Researcher: The target is a HEPN domain-containing protein from Clostridia, possibly one domain of a longer chain. The binder is a 74-residue minibinder. Here are the two starting sequences.
Target: MDNLEVFKYRKDALFELIKEAFIEATKAHELLFKEPNGKQNEIIAALYLNKAISLMSAARSLYLSNYEILMRQEIENIFHTFNVFESEFLSNISTGHSHQWTDLEFLKFKESVETFIV
Starting binder: MSEIFRIGDPHEVRKLKEYRDWLRSRGVPVDEDFEELLRELEEAAERGELDEERSEEEMRILEKFFRKVREALQ

Modelled complex:
Amino acid sequence: MDNLEVFKYRKDALFELIKEAFIEATKAHELLFKEPNGKQNEIIAALYLNKAISLMSAARSLYLSNYEILMRQEIENIFHTFNVFESEFLSNISTGHSHQWTDLEFLKFKESVETFIV
Amino acid sequence: MSEIFRIGDPHEVRKLKEYRDWLRSRGVPVDEDFEELLRELEEAAERGELDEERSEEEMRILEKFFRKVREALQ
């Protein structure tokens, strides 16, 4: 397998992990904000968020292991926006603050993924 | 967005400032009435005197600000 094929394979693997994480994060966000709900919905939303965290952690590990060939500012931005969204999501459900901030941070994460990977 | 936004916690004021700074970094003008409201909220937060209730005029200022933020995100 030549170097171009290795690069494409690793890039595709990274992008699939990020896309899967985006799907799970979207489920967490929709459940928290768009469903009539109580404590049960918050618990289930947190489980979807945890799946997204695991996928993003795997993506980050792959990215760092291949940094010389995969590094892009757009990918750094995806990791950054996800971290901010995660932090706000957890703060929101633990403190009961306004959902507005978590919604805005999700939109930033969504834009970072859709602008670059889609 | 029609949901009532409550400014009763210093975290909420800190987020408002972060988004104001973010708009400035993108070259989006921030209204002077919002800047004045934010300054008053920051001072109240420092004194521990932050109220959760907002007047109708304050709500209009905040709603206009959030509209700008959401437009910049699109």
What does the site look like?

Modeller: Mostly helical. Target Val84, Glu88, Gln100, Trp101, Asp103, Leu104, Glu105, Leu107, Lys108 and Glu111 lie in helices, with His97 and Ser98 in a loop. So there is a greasy strip around Trp101, Leu104 and Leu107, edged by acidic residues. The binder covers it with helix 1, helix 3 and its N-terminal loop. Structures and outcomes alike are computed, not measured: each change is judged by how favorably a structure prediction model rates the interface.

Researcher: The starting design is the current lead, then. Gain, loss or no change from Val28→Ile, in a loop?

Modeller: No change is predicted, and the current lead stays. Neither Val28 nor Ile28 has a steady contact with the target. The swap only adds a little nonpolar bulk away from the interface, which probably explains the quiet result.

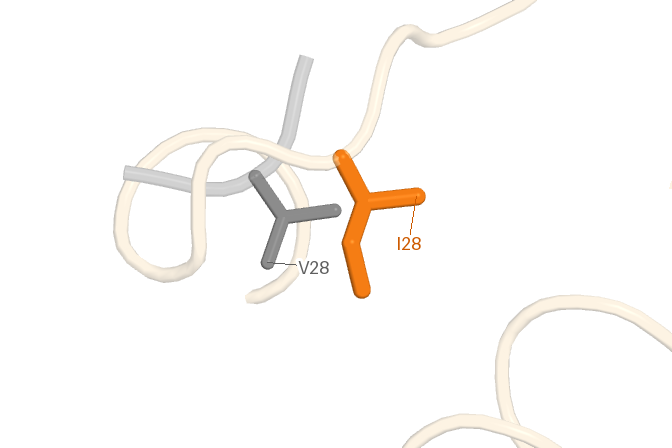
Val28→Ile on the binder, old side chain gray and new one orange, with no target residue close enough to be drawn. Each close-up shows one of several predicted models, with close polar atoms joined by dashes; only those that persist from model to model count as bonds in the text.

Researcher: True or false: Arg70→Thr, in helix 3, would cost the binder some of its binding to the target.

Modeller: True; a loss is predicted, and the lead stays. Arg70 forms a salt bridge with target Asp103, hydrogen-bonds to Gln100 and rests against Leu104. The mutant gets no reliable pose, so Thr70's contacts can't be read. Thr is short and uncharged, so it likely can't replace the pairing with Asp103.

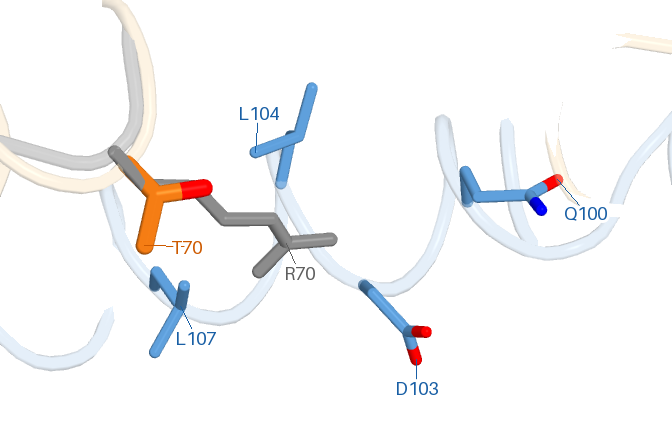
Arg70→Thr beside target Gln100, Asp103, Leu104 and Leu107.

Researcher: Does Asp9→Tyr, in the N-terminal loop, retain, exceed or fall short of the lead's binding?

Modeller: It is predicted to fall short, so the lead stays. Asp9 hydrogen-bonds to target His97 and sits against it. The model isn't sure where the mutant docks, so Tyr9 has no dependable contacts to compare. Tyr gives up the negative charge and is much larger, and either may be the problem.

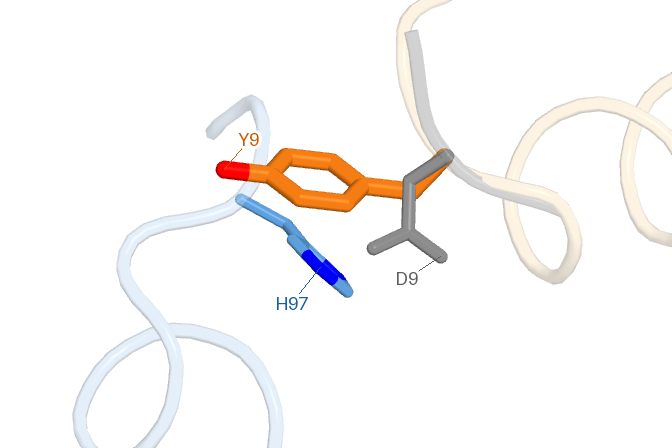
Asp9→Tyr near target His97, with the mutant laid onto the earlier design's pose.

Researcher: Where does Lys15→Leu, in helix 1, stand relative to the lead?

Modeller: Level with it, by prediction, and the lead is kept. Lys15 has salt bridges with target Glu88 and Glu105 and lies against Trp101. Leu15 loses the charge pairing but touches Glu88 and Trp101. Elsewhere, binder Phe5 gains contact with Leu104, Arg6's backbone hydrogen-bonds to Trp101, and Tyr19 hydrogen-bonds to the backbone of Leu104; Glu12's hydrogen bond to Trp101 and Phe66's contact with Gln100 go. Nonpolar contact with Trp101 may offset the lost charges.

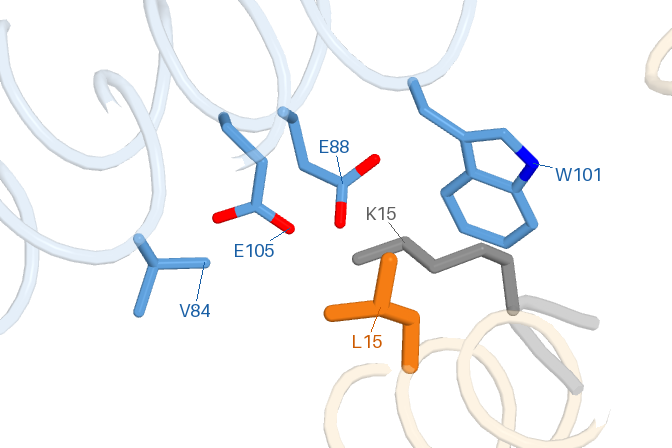
Lys15→Leu beside target Val84, Glu88, Trp101 and Glu105.

Researcher: Next, four changes together: Phe5→Leu, Leu16→Gln, Tyr19→Phe and Leu73→Arg. How do they change binding?

Modeller: They are predicted to erode it, and the lead stays. In the lead, Phe5 only grazes target Gln100. Leu16 packs against Trp101; Tyr19 covers Trp101, Leu104 and Lys108 and hydrogen-bonds to Glu105; Leu73 sits on Leu107 and Lys108. The mutant has no trustworthy pose. Polar Gln16 and charged Arg73 both replace nonpolar side chains at the interface, a plausible cost, but the four effects can't be separated.

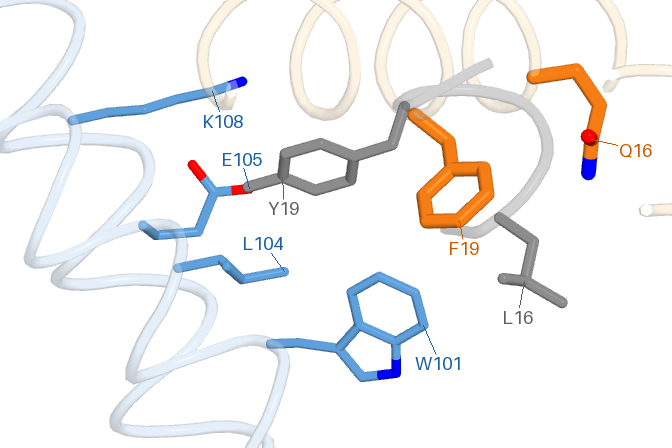
Tyr19→Phe and Leu16→Gln near target Trp101, Leu104, Glu105 and Lys108, with the mutant laid onto the earlier design's pose.

Researcher: Gain, loss or no change from Leu16→Met alone?

Modeller: A gain is predicted, and this mutant becomes the current lead. Met16 keeps Leu16's contact with target Trp101, while binder Trp22 loses its contact with Lys108. Nothing in those contacts accounts for the gain; they show only that another nonpolar side chain is accepted against Trp101.

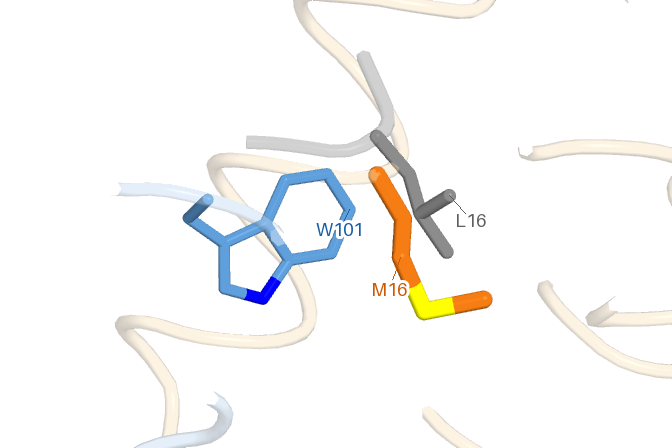
Leu16→Met against target Trp101.

Researcher: True or false: His11→Thr, in helix 1, would cost the binder some binding.

Modeller: True; the prediction is a loss, and the Met16 design remains the lead. His11 hydrogen-bonds to target Glu88 and His97 and also packs against His97. The mutant's pose is too uncertain to read. Thr is smaller and has no aromatic ring, so it probably fills this spot less well.

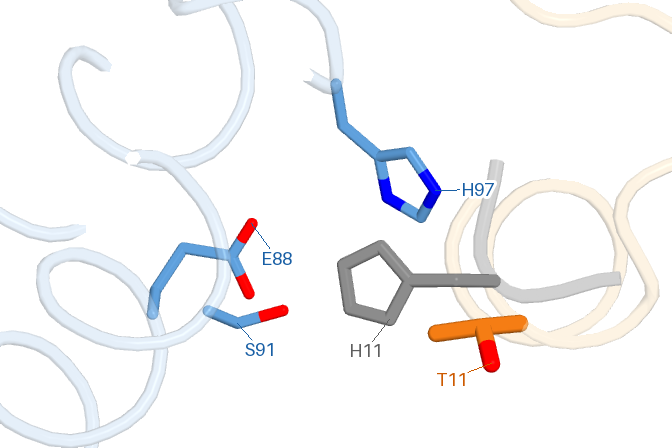
His11→Thr near target Glu88, Ser91 and His97.

Researcher: Now Tyr19→Phe by itself. Does it retain, exceed or fall short of the lead's binding?

Modeller: It is predicted to exceed it, and it becomes the lead. Tyr19's hydrogen bond to target Glu105 disappears, yet Phe19 still covers Trp101, Leu104, Glu105 and Lys108. Elsewhere, Trp22 regains Lys108 and Arg26 forms a salt bridge with Glu111. Perhaps a purely nonpolar ring suits this greasy patch better than one carrying a hydroxyl.

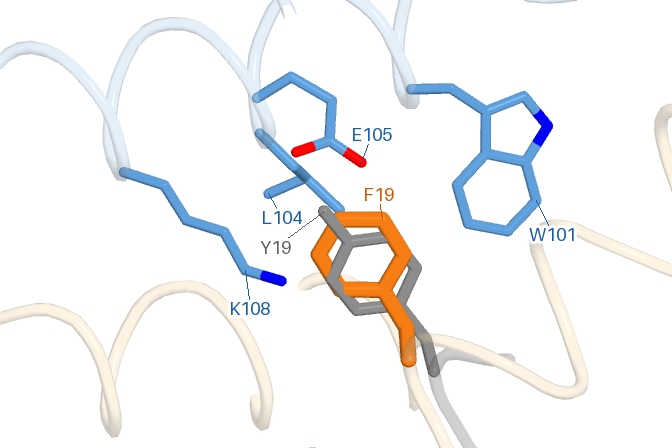
Tyr19→Phe over target Trp101, Leu104, Glu105 and Lys108.

Researcher: Where does a mutant with Ser2→Pro, Glu12→Ser, Phe19→Leu and Val69→Thr stand?

Modeller: Far behind the lead, by prediction, so nothing is carried forward. Position 2 has no steady target contact either way. Glu12 hydrogen-bonds to target Trp101 and to the backbone of Ser98; Ser12 keeps only the bond to Trp101, and packs on it. Leu19 merely grazes Trp101, Leu104 and Lys108, and Thr69 has only a light touch on Leu104, where Val69 packs. Thinner nonpolar cover is a likely factor, though no single change can be blamed.

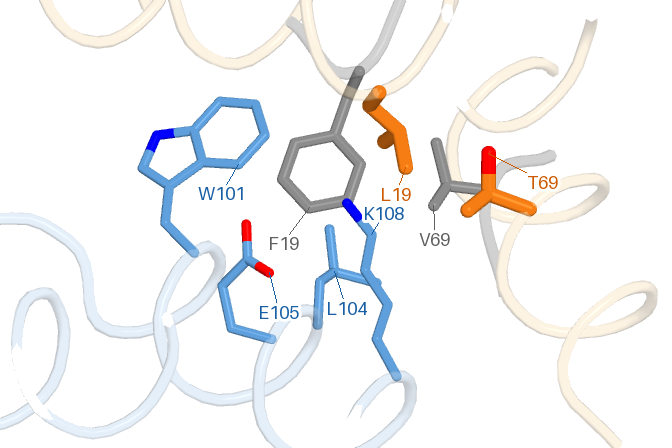
Phe19→Leu and Val69→Thr near target Trp101, Leu104, Glu105 and Lys108.

Researcher: And Arg70→Gln:, what does it do to binding?

Modeller: It is predicted to weaken it, and the lead stays. Arg70's salt bridge with target Asp103 and hydrogen bond to Gln100 both vanish, leaving Gln70 in slight contact with Asp103 and Leu104. Asp9 gains contact with His97, apparently not enough to compensate. Gln is polar but uncharged, so, as with Thr70, the missing positive charge is the likely reason.

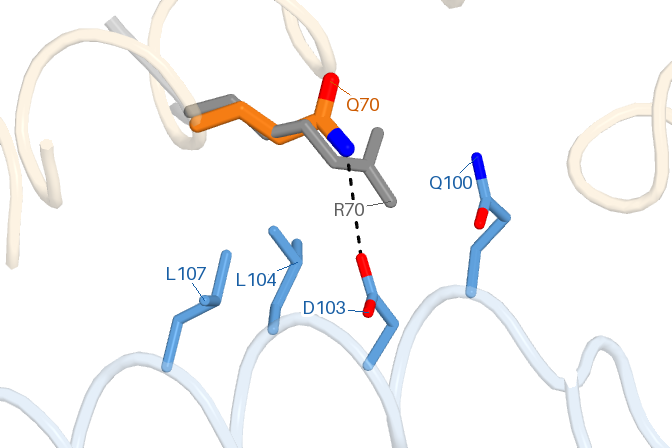
Arg70→Gln beside target Gln100, Asp103, Leu104 and Leu107.

Researcher: Gain, loss or no change from Trp22→Leu, in helix 1?

Modeller: A gain, by prediction, and the Leu22 mutant is the new lead. Trp22 packs on target Lys108, whereas Leu22 has no steady target contact. The contacts don't explain the improvement; they suggest only that the one with Lys108 is dispensable.

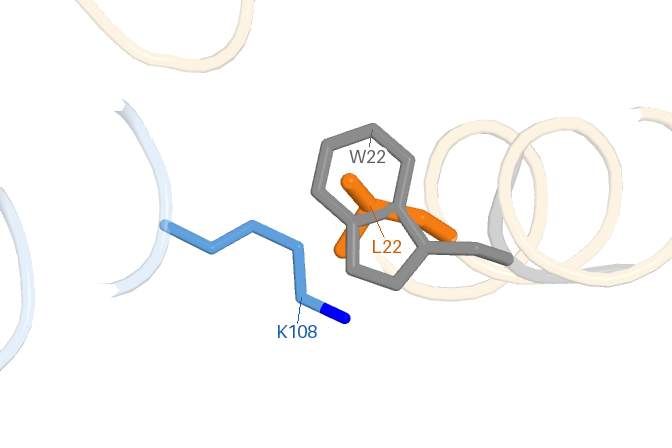
Trp22→Leu near target Lys108.

Researcher: True or false: Leu22→Asn would cost the binder some binding.

Modeller: True; binding is predicted to drop, and Leu22 stays. Asn22 actually picks up a faint contact with target Lys108. Its polarity may be what hurts, since nonpolar Leu does better here without touching the target.

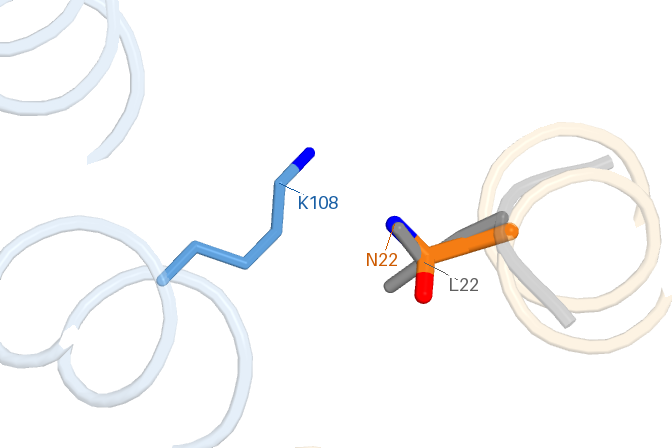
Leu22→Asn near target Lys108.

Researcher: Does Ala72→Val, in helix 3, retain, exceed or fall short of the lead's binding?

Modeller: It is predicted to retain it, so the lead is unchanged. Ala72 has only a marginal contact with target Glu111, and Val72 has none that is steady. Phe5 gains contact with Trp101. A small nonpolar swap at the interface's edge plausibly matters little.

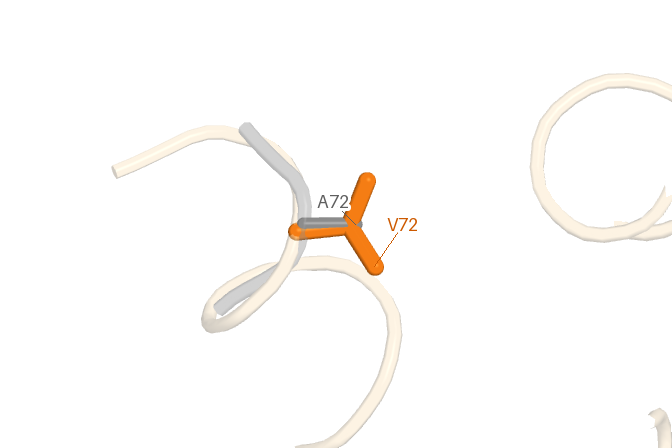
Ala72→Val on the binder, with no target residue close enough to be drawn.

Researcher: Where does Phe66→Leu, also in helix 3, stand?

Modeller: Level with the lead, by prediction, and not adopted. Phe66 packs on target Gln100, Trp101 and Leu104; Leu66 keeps the first two. Phe65 loses Trp101 and Arg70 loses Leu107, while Asp9 gains a hydrogen bond to His97. A nonpolar side chain seems to be enough here, aromatic or not.

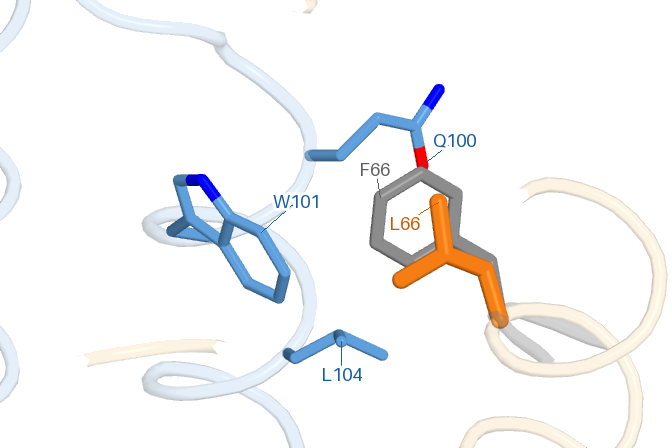
Phe66→Leu near target Gln100, Trp101 and Leu104.

Researcher: How does Met16→Trp change binding?

Modeller: It is predicted to reduce it, so Met16 stays. Trp16 still packs on target Trp101, but Phe65 loses its contact with Trp101 and Arg70 its contact with Leu107. The larger side chain may crowd its neighbors.

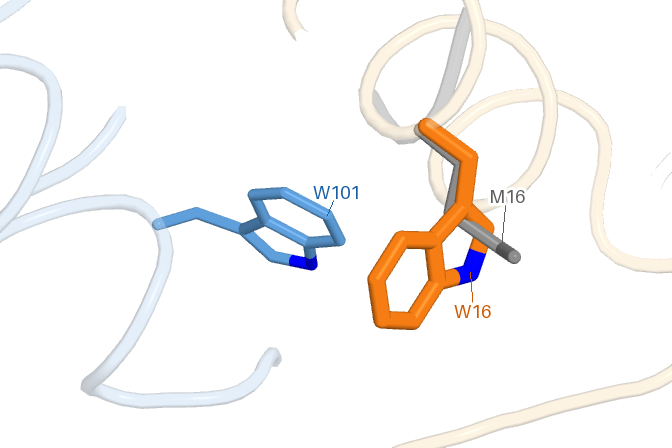
Met16→Trp against target Trp101.

Researcher: Gain, loss or no change from Phe5→Tyr, Gly8→Ser, Glu12→Asp and Glu32→Pro together?

Modeller: A gain is predicted, and all four are carried into the new lead. Tyr5 lightly touches target Gln100, and Arg6's backbone now hydrogen-bonds to Gln100. Asp12 keeps Glu12's hydrogen bond to Trp101 but not its packing. Positions 8, in the loop, and 32, in helix 2, have no steady target contact before or after. Phe65 loses Trp101, and Arg70 loses its hydrogen bond to Gln100. With gains and losses mixed, the contacts don't show which change helps.

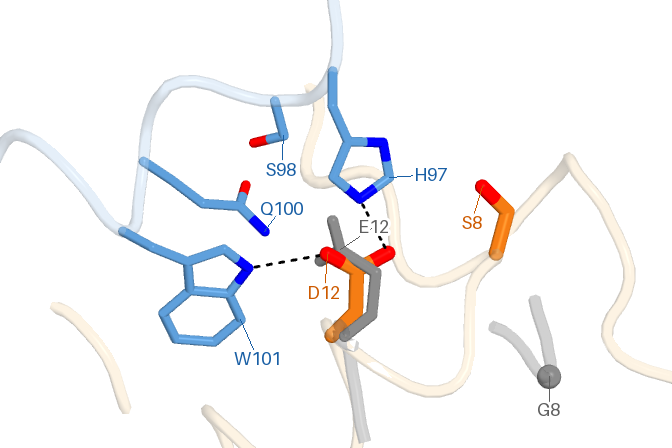
Glu12→Asp and Gly8→Ser near target His97, Ser98, Gln100 and Trp101.

Researcher: True or false: Asp12→Phe, Phe19→Tyr, Met59→Ala and Lys68→Arg together would cost the binder some binding.

Modeller: True; a large loss is predicted, and the lead stands. Phe12 packs on target Trp101 but drops Asp12's hydrogen bond to it. Tyr19 regains the hydrogen bond to Glu105 and keeps Trp101, Leu104 and Lys108. Positions 59 and 68, in helix 3, have no steady target contact either way. Also lost are the hydrogen bonds from Arg6's backbone to Gln100 and from His11 to Glu88, and Arg70's contact with Leu104. Losing the acid at 12 may contribute, but the changes aren't separated.

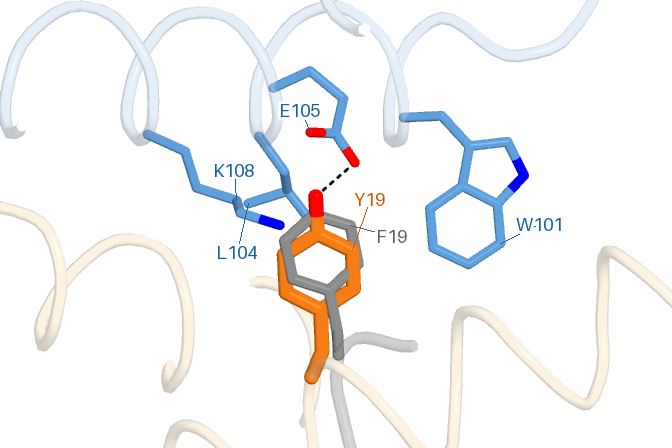
Phe19→Tyr over target Trp101, Leu104, Glu105 and Lys108.

Researcher: Which design ends up best?

Modeller: The one with Tyr5, Ser8, Asp12, Met16, Phe19, Leu22 and Pro32, predicted to be far better than the start.
Final binder: MSEIYRISDPHDVRKMKEFRDLLRSRGVPVDPDFEELLRELEEAAERGELDEERSEEEMRILEKFFRKVREALQ

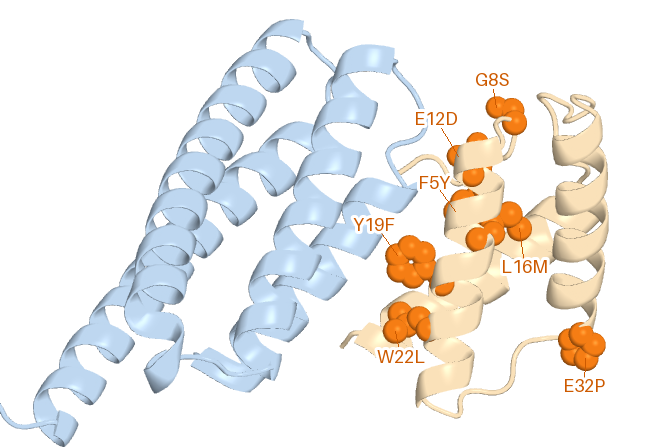
The whole final complex, target pale blue and binder pale orange, with side chains that differ from the start as orange spheres.

Researcher: So what does this target want from a binder?

Modeller: The predictions favor a nonpolar core with charged and polar contacts around it. Against target Trp101 and Leu104, they favor Phe over Tyr at 19 and Met over Leu or Trp at 16. Position 66 accepts Phe or Leu. Val69 and Leu73 supply more nonpolar cover, but were replaced only in groups, so their own weight is uncertain.

Around that core, keep Arg70 for Asp103: both uncharged replacements are predicted to be worse. Keep Asp9 and His11 near His97 and Glu88. An acid at 12 looks sensible for Trp101, though that evidence comes only from grouped changes. Lys15 pairs with Glu88 and Glu105, yet Leu is predicted to do as well.

At 22, Leu is favored over both Trp and Asn, even without target contact. Avoid bulky aromatics at 9 and 16, and don't count on an extra hydrogen bond or contact to improve binding: Tyr19 and Trp22 each offer one, and each is predicted to be worse than its replacement. Whether any of these designs really binds remains unknown.